User: What is the target, and where does the binder sit?

Expert: The target is a DUF1450 domain-containing protein from Enterococcus. The site spans its N-terminus, an acidic turn between strands, and its last helix and tail. Every structure and binding outcome here is computed, and none comes from measurement.

User: The target sequence is: MKPLIEFCEQNLSRQGNILLEDEELKEKADFLITSCLSMCELCGQKLFVMVEGEVIIADTTAELLEKVKSAIREWDEF

The starting nanobody, numbered sequentially rather than by an antibody scheme, is: ELQLVESGGGLVQAGGSLTVSCAASGRSFSTYHMGWSRQAPGKERELVAVITSYGRIYYADTVKGRFTISRDNAKNTLYLQMNSLKPEDTAMYYCAALRLFYPPERYWGQGTQVTVSG

The two are predicted to dock like this:
């Protein structure tokens, strides 16, 4: 059962494609890109994604990737 | 933090039905993704079903159409209704709670035994 990672399109443009291209995330999760998550003010200040409805926030894409990988690994051990 | 206690296991005939429950004590039950896993003797633990904190539900292919997961946040309780039981469903059933905030939190119960004969 693969968890869902949701990206805000606007925030994703600041992240780049690193998370979408990560081989572990591609194997273990499903991706959904949406045009608006009703978080536009957060989008200007932080990088973020949602994993199964939980917002994960970071200052850099590298930090975001690490946090998301940690969450996905915990989900995989469910 | 949560503490989880399963109950409702027992012996049931093939084709029968059984509901197992998981009572949670602690704070913020509604914020956790909840799930059932099972482990048969000599086998690895396998995921059975998940119900997320916002109500999304996942089932393993081996139980789809036969099992129903649900939660009652007012009672801090997770349920698994098992119908059309088969001997292959015999296992120890474990309740799990997961929150993915960085860092993630995970809790397990002690398990309840389900044995399907016939």
């Amino acid at each position: 059962m693969k968890p869902l990672i949701e990206f805000c399109e606007q925030n994703l443009s600041r992240q780049g494609n690193i998370l979408l291209e990560d081989e572990e995330l591609k194997e273990k999760a499903d991706f959904l890109i949406t045009s608006c998550l009703s978080m536009c003010e957060l989008c200007g200040q932080k990088l973020f994604v949602m994993v199964e409805g939980e917002v994960i926030i970071a200052d850099t894409t590298a930090e975001l990737l690490e946090k998301v990988k940690s969450a996905i690994r915990e989900w995989d051990e469910f | 933090e949560l503490q989880l206690v399963e109950s409702g296991g027992g012996l049931v005939q093939a084709g029968g039905s059984l509901t197992v429950s998981c009572a949670a004590s602690g704070r913020s039950f509604s914020t956790y993704h909840m799930g059932w896993s099972r482990q048969a003797p000599g086998k690895e633990r396998e995921l059975v079903a998940v119900i997320t904190s916002y109500g999304r539900i996942y089932y393993a292919d081996t139980v789809k159409g036969r099992f129903t997961i649900s939660r009652d946040n007012a009672k801090n309780t997770l349920y698994l209704q098992m119908n059309s039981l088969k001997p292959e469903d015999t296992a120890m059933y474990y309740c799990a709670a997961l929150r993915l905030f960085y860092p993630p939190e995970r809790y397990w119960g002690q398990g309840t035994q389900v044995t399907v004969s016939g």

What does Tyr58→Asp/Arg99→Val/Leu100→Tyr do?

Expert: Each step mutates the parent, the best nanobody so far. In CDR2, Tyr58 touches target Met1 and Trp75 and hydrogen-bonds to Glu52. In CDR3, Arg99 grazes target Glu54, while Leu100 nestles among target Val51, Glu54, Ala71 and Trp75. The variant ranks worse. Val99 meets target Glu54 and Tyr100 keeps leucine's partners, but Asp58 retains only Met1. Replacing a ring with an acid near Glu52 may be the cost.

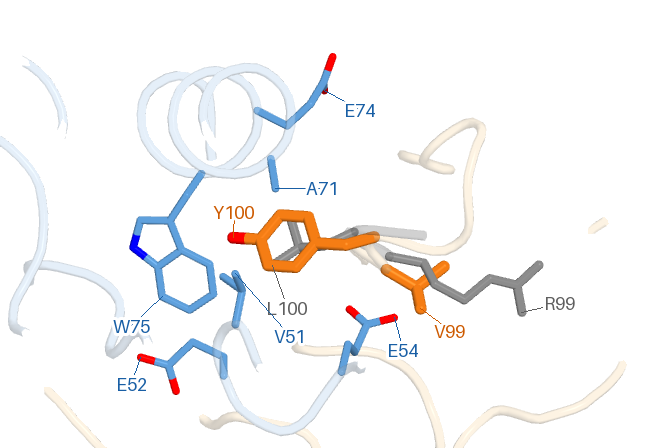
Leu100→Tyr/Arg99→Val, with old side chains gray, new ones orange, and target residues including Val51, Glu54 and Trp75 blue. In every panel, a dashed line is a polar contact in that particular model; the description keeps to bonds found in a majority of the models.

User: And Arg56→Met/Tyr102→Ser?

Expert: Arg56 in CDR2 brushes target Leu4 and Glu52, and Tyr102 in CDR3 rests against target Lys67. This pair is predicted to bind worse. Met56 has no stable contact and Ser102 only skims Lys67. Losing either the ring or a positive charge near the acidic turn could matter.

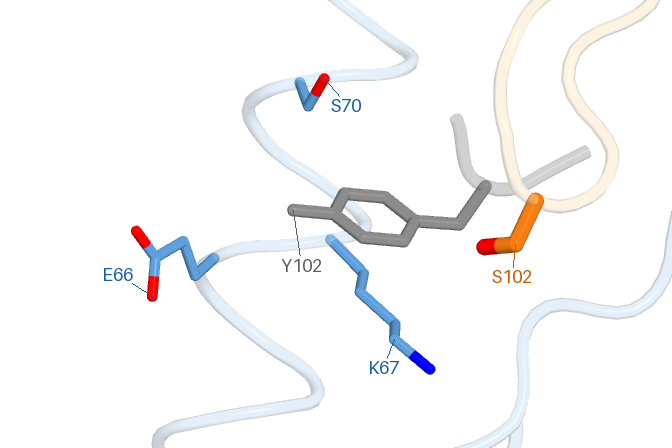
Tyr102→Ser beside target Glu66, Lys67 and Ser70.

User: What about Gly35→Ala/Leu98→Gly/Tyr102→Leu?

Expert: Gly35 in CDR1 just reaches target Phe78. In CDR3, Leu98 lies against target Glu74, Trp75 and Phe78, and Tyr102 against Lys67. The design ranks about the same. Gly98 and Leu102 give up most of that contact, while Ala35 meets Phe78 and binder Thr52 reaches Trp75, so gains may offset losses.

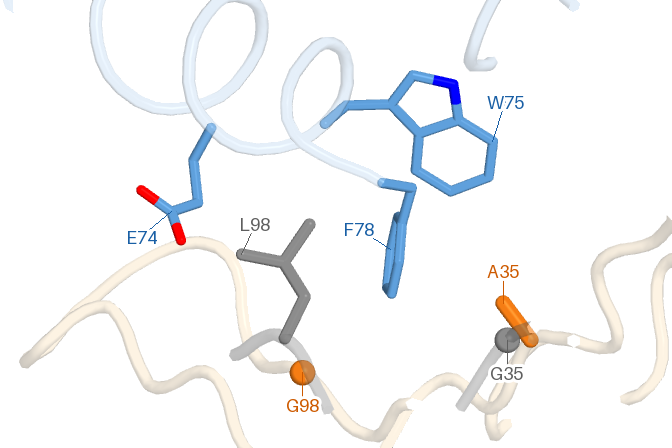
Leu98→Gly/Gly35→Ala near target Glu74, Trp75 and Phe78.

User: How does Gly35→Ala/Tyr59→Phe/Tyr102→Phe fare?

Expert: Gly35 and CDR2's Tyr59 lightly touch target Phe78 and Met1 respectively, and Tyr102 leans on target Lys67. Predicted binding is essentially unchanged. Ala35 again meets Phe78, Phe59 remains peripheral, and Phe102 loses Lys67, perhaps another even trade. The starting design remains the parent.

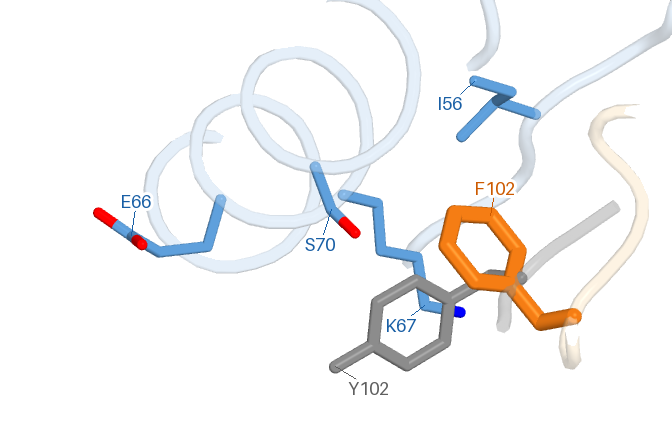
Tyr102→Phe with target Ile56, Glu66, Lys67 and Ser70.

User: What happens with Ser53→Leu/Tyr54→Asn/Pro104→Asn?

Expert: In CDR2, Ser53 has no regular partner, while Tyr54 hydrogen-bonds to target Glu52 and covers Gly53. Pro104 in CDR3 touches target Glu74. By the model, this variant is more likely to bind, and it becomes the parent. Leu53 now lies over target Gly53 and Glu54, Asn54 largely lets go, and Asn104 keeps Glu74. Leucine's new packing is a plausible cause, though this step cannot separate the mutations.

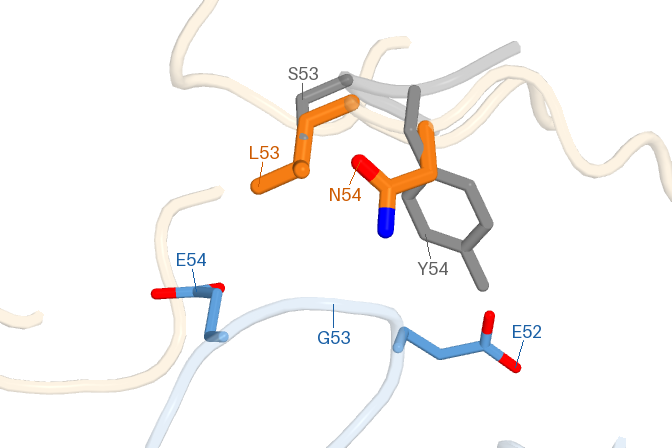
Tyr54→Asn/Ser53→Leu at target Glu52, Gly53 and Glu54.

User: From that parent, what about Asn54→Leu/Arg56→Thr?

Expert: Asn54 skims the target's turn, and Arg56 now touches target Leu4 and forms a salt bridge with Glu52. The ranking hardly moves. Leu54 reaches target Gly53, while Thr56 loses contact. The salt bridge seems dispensable here, or its loss is compensated.

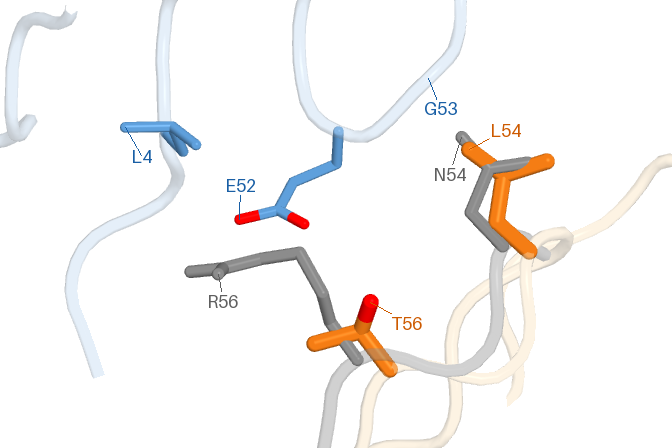
Arg56→Thr/Asn54→Leu near target Leu4, Glu52 and Gly53.

User: And Asn54→His alone?

Expert: Asn54 makes only glancing contact with target Glu52 and Gly53. With histidine, the design is predicted to bind about as well. The ring settles against Gly53, but apparently contact from this position adds little.

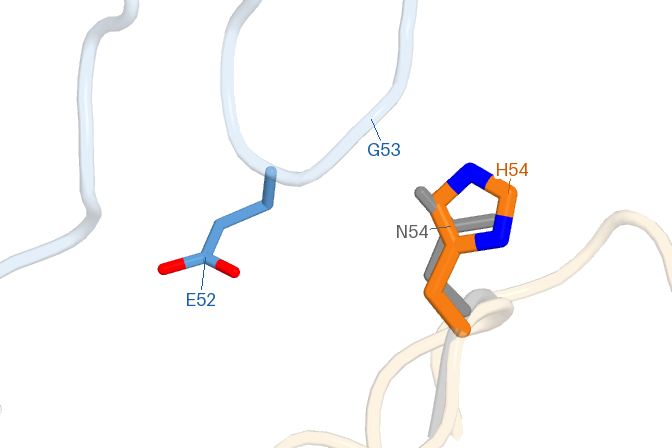
Asn54→His beside target Glu52 and Gly53.

User: What does Gly35→Leu/Ala96→Lys/Leu100→Phe do?

Expert: Gly35 borders target Phe78, CDR3's Ala96 touches that ring, and Leu100 sits between the target's strands and helix. The variant ranks far worse. It has no reliable predicted placement, so new contacts cannot be read. Bulk and charge may crowd the space for Phe78, but no single mutation can be blamed.

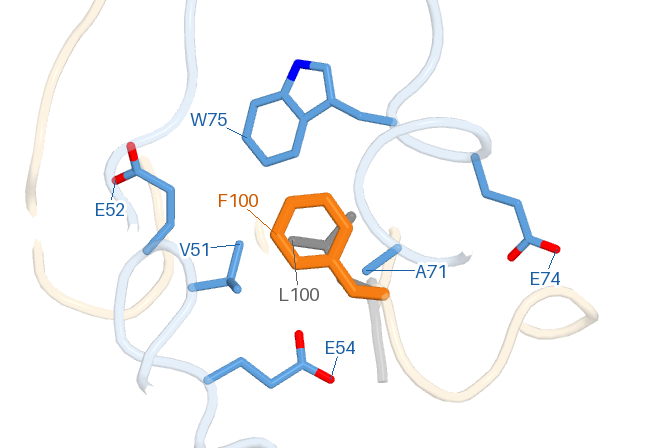
Leu100→Phe among target Val51, Glu54, Ala71 and Trp75.

User: How about Asn54→Val/Leu100→Asn?

Expert: Asn54 grazes the turn, whereas Leu100 contacts target Val51, Glu54, Ala71, Glu74 and Trp75. The result is less likely to bind, by the model. Val54 stays marginal. Asn100 keeps its backbone hydrogen bond to Glu54 but otherwise touches only Ala71, and binder Phe101 loses its own bond to Glu54. A polar amide probably suits this largely hydrophobic patch poorly.

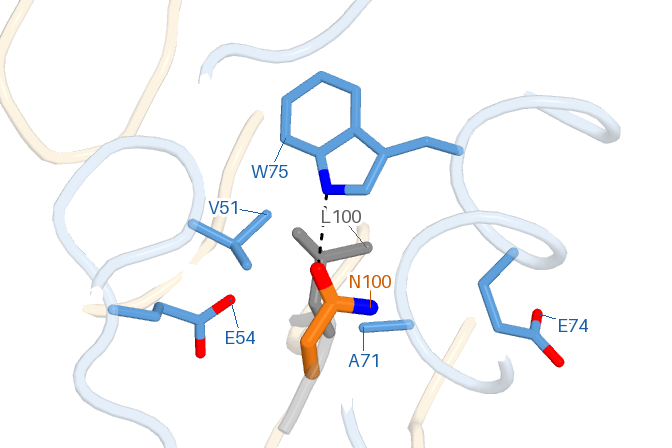
Leu100→Asn among target Val51, Glu54, Ala71 and Trp75.

User: And Asn54→Thr?

Expert: Asn54 sits at the fringe of target Glu52 and Gly53. The mutant ranks level with the parent. Threonine is just as loosely engaged, which suggests a tolerant position.

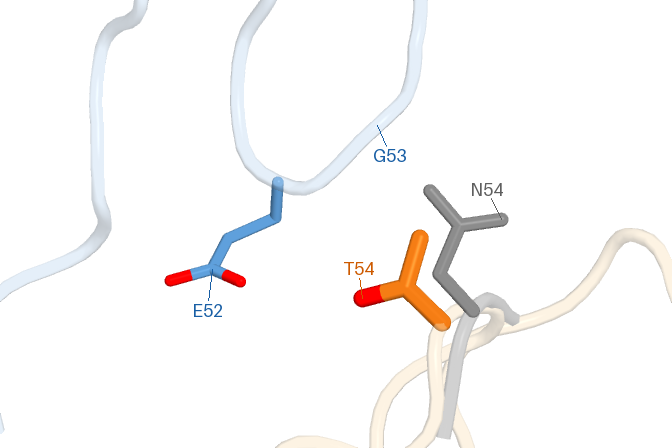
Asn54→Thr beside target Glu52 and Gly53.

User: What about the reversion Leu53→Ser?

Expert: Leu53 covers target Gly53 and Glu54. The reverted design is predicted to bind worse. Ser53 merely brushes target Glu52, and binder Phe101 loses its backbone bond to Glu54. This isolates leucine's contribution, which may come from covering the turn and steadying CDR3 beside it. Leu53 stays.

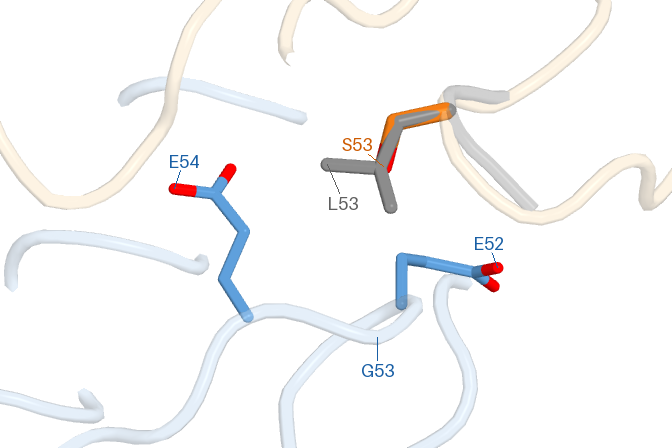
Leu53→Ser at target Glu52, Gly53 and Glu54.

User: How does Phe101→Lys fare?

Expert: Phe101 in CDR3 rests on target Ile56 and Lys67, with its backbone bonded to Glu54. The mutant ranks better and becomes the parent. Lys101 keeps the backbone bond without the ring's packing, while binder Arg45 gains hydrogen bonds to the backbone of target Glu77 and Phe78. Positive charge may suit this acidic target, although the lysine shows no salt bridge.

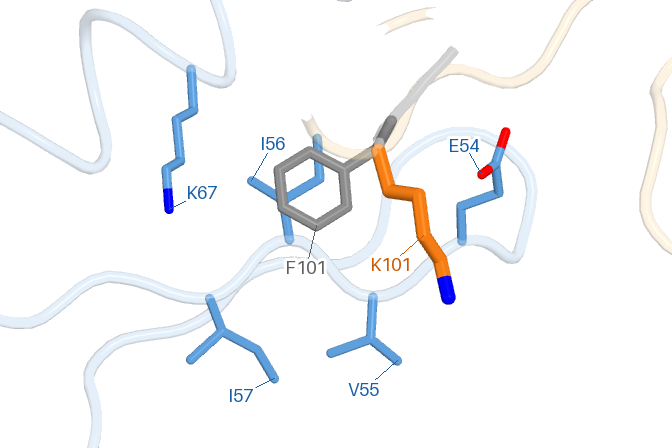
Phe101→Lys near target Glu54, Ile56 and Lys67.

User: What happens with Arg56→Tyr/Asn104→His?

Expert: Arg56 forms a salt bridge with target Glu52, and Asn104 hydrogen-bonds to target Ser70 and touches Glu74. By the model, this pair is less likely to bind. His104 keeps those contacts and adds target Ala71, but Tyr56 scarcely reaches Glu52. The lost charge may matter, yet the earlier variant with Thr56 held level, so the contacts do not settle the cause.

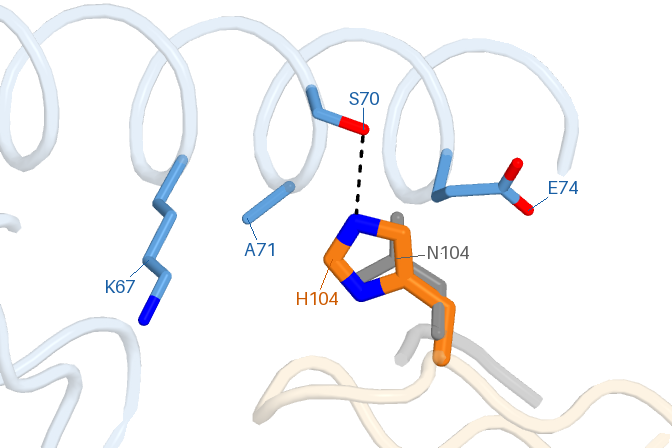
Asn104→His near target Ser70, Ala71 and Glu74.

User: And Glu105→Arg/Arg106→Lys?

Expert: In CDR3, Glu105 has no lasting contact. Arg106 forms a salt bridge with target Glu74 and hydrogen-bonds to the backbone of Glu74 and Glu77. This design is predicted to bind better, and both mutations carry forward. Lys106 preserves those bonds, while Arg105 stays unengaged. New contacts do not explain the gain, but a more positive loop could attract the acidic target from a distance.

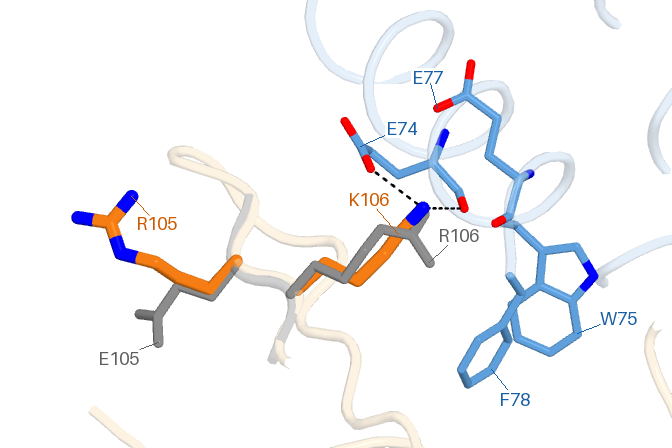
Arg106→Lys/Glu105→Arg near target Glu74, Trp75, Glu77 and Phe78.

User: What about His33→Lys/Val50→Phe?

Expert: His33 in CDR1 hydrogen-bonds to target Glu54 and touches Glu52 and Phe78. Val50 in CDR2 supports target Trp75 and Phe78. The variant is far less likely to bind, by the model. Lys33 leaves the acids for Trp75 and Phe78, and Phe50 trades Phe78 for target Met1. The larger reach of both probably disturbs a close fit that extra positive charge cannot replace.

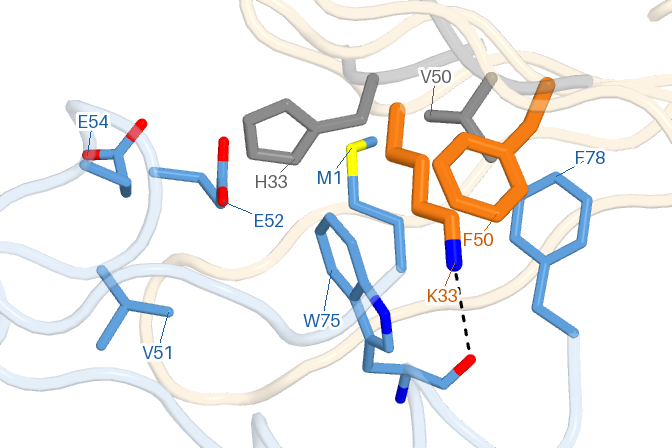
His33→Lys/Val50→Phe near target Met1, Glu54, Trp75 and Phe78.

User: How does Tyr59→Glu/Ala96→Leu/Leu100→Thr do?

Expert: Tyr59 grazes target Met1, Ala96 meets target Phe78, and Leu100 contacts target Val51, Ala71 and Trp75. This combination ranks far worse. Glu59 is unengaged, and Leu96 still touches Phe78, but binder His33 loses that ring. Thr100 gains a hydrogen bond to target Glu54 while giving up Val51 and Trp75. Crowding at 96 and lost hydrophobic contact at 100 are both plausible causes.

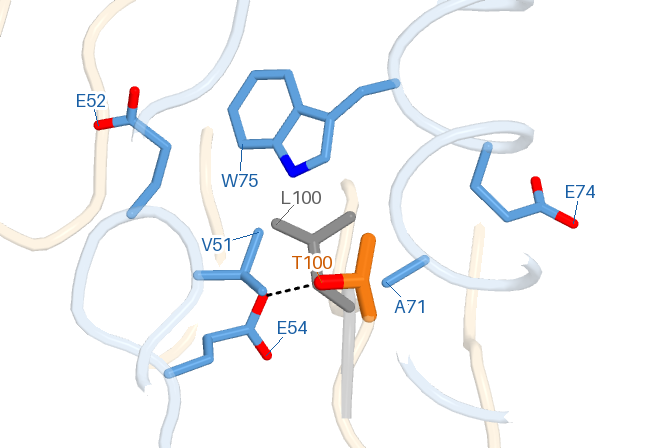
Leu100→Thr among target Val51, Glu54, Ala71 and Trp75.

User: Which design is best overall?

Expert: The one carrying Ser53→Leu/Tyr54→Asn/Phe101→Lys/Pro104→Asn/Glu105→Arg/Arg106→Lys. It ranks far better than the start, and its interface is predicted with confidence.

Its sequence is: ELQLVESGGGLVQAGGSLTVSCAASGRSFSTYHMGWSRQAPGKERELVAVITLNGRIYYADTVKGRFTISRDNAKNTLYLQMNSLKPEDTAMYYCAALRLKYPNRKYWGQGTQVTVSG

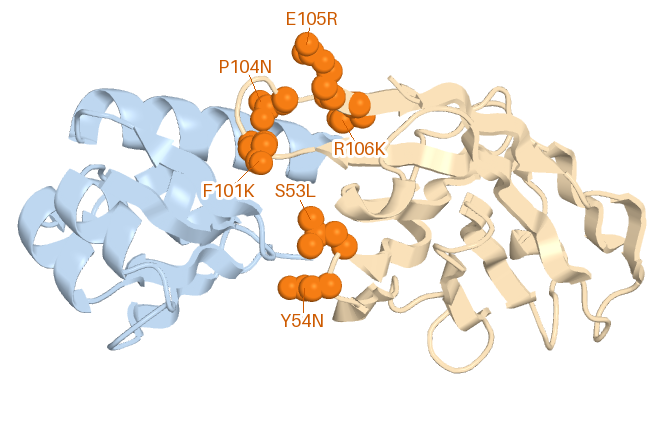
The final complex, with the target pale blue, the binder pale orange, and side chains that differ from the start as orange spheres.

User: What does this target want from a binder?

Expert: The predictions favor a snug hydrophobic surface around target Trp75 and Phe78, built from binder Leu47, Val50, Ala96, Leu98, Leu100 and Trp108. At the target's acidic turn, they favor leucine at binder position 53, with hydrogen bonds from His33, Tyr58 and the backbone at 100 and 101. They also favor a more positive CDR3, with Lys101 and the Arg105/Lys106 pair, while binder position 54 accepts varied side chains.

Designs fare worse with bulk at binder positions 50 or 96, lysine at 33, an acid at 58, or a small polar residue at 100. Those mutations all come in combinations, so they are choices to avoid provisionally rather than individually established faults.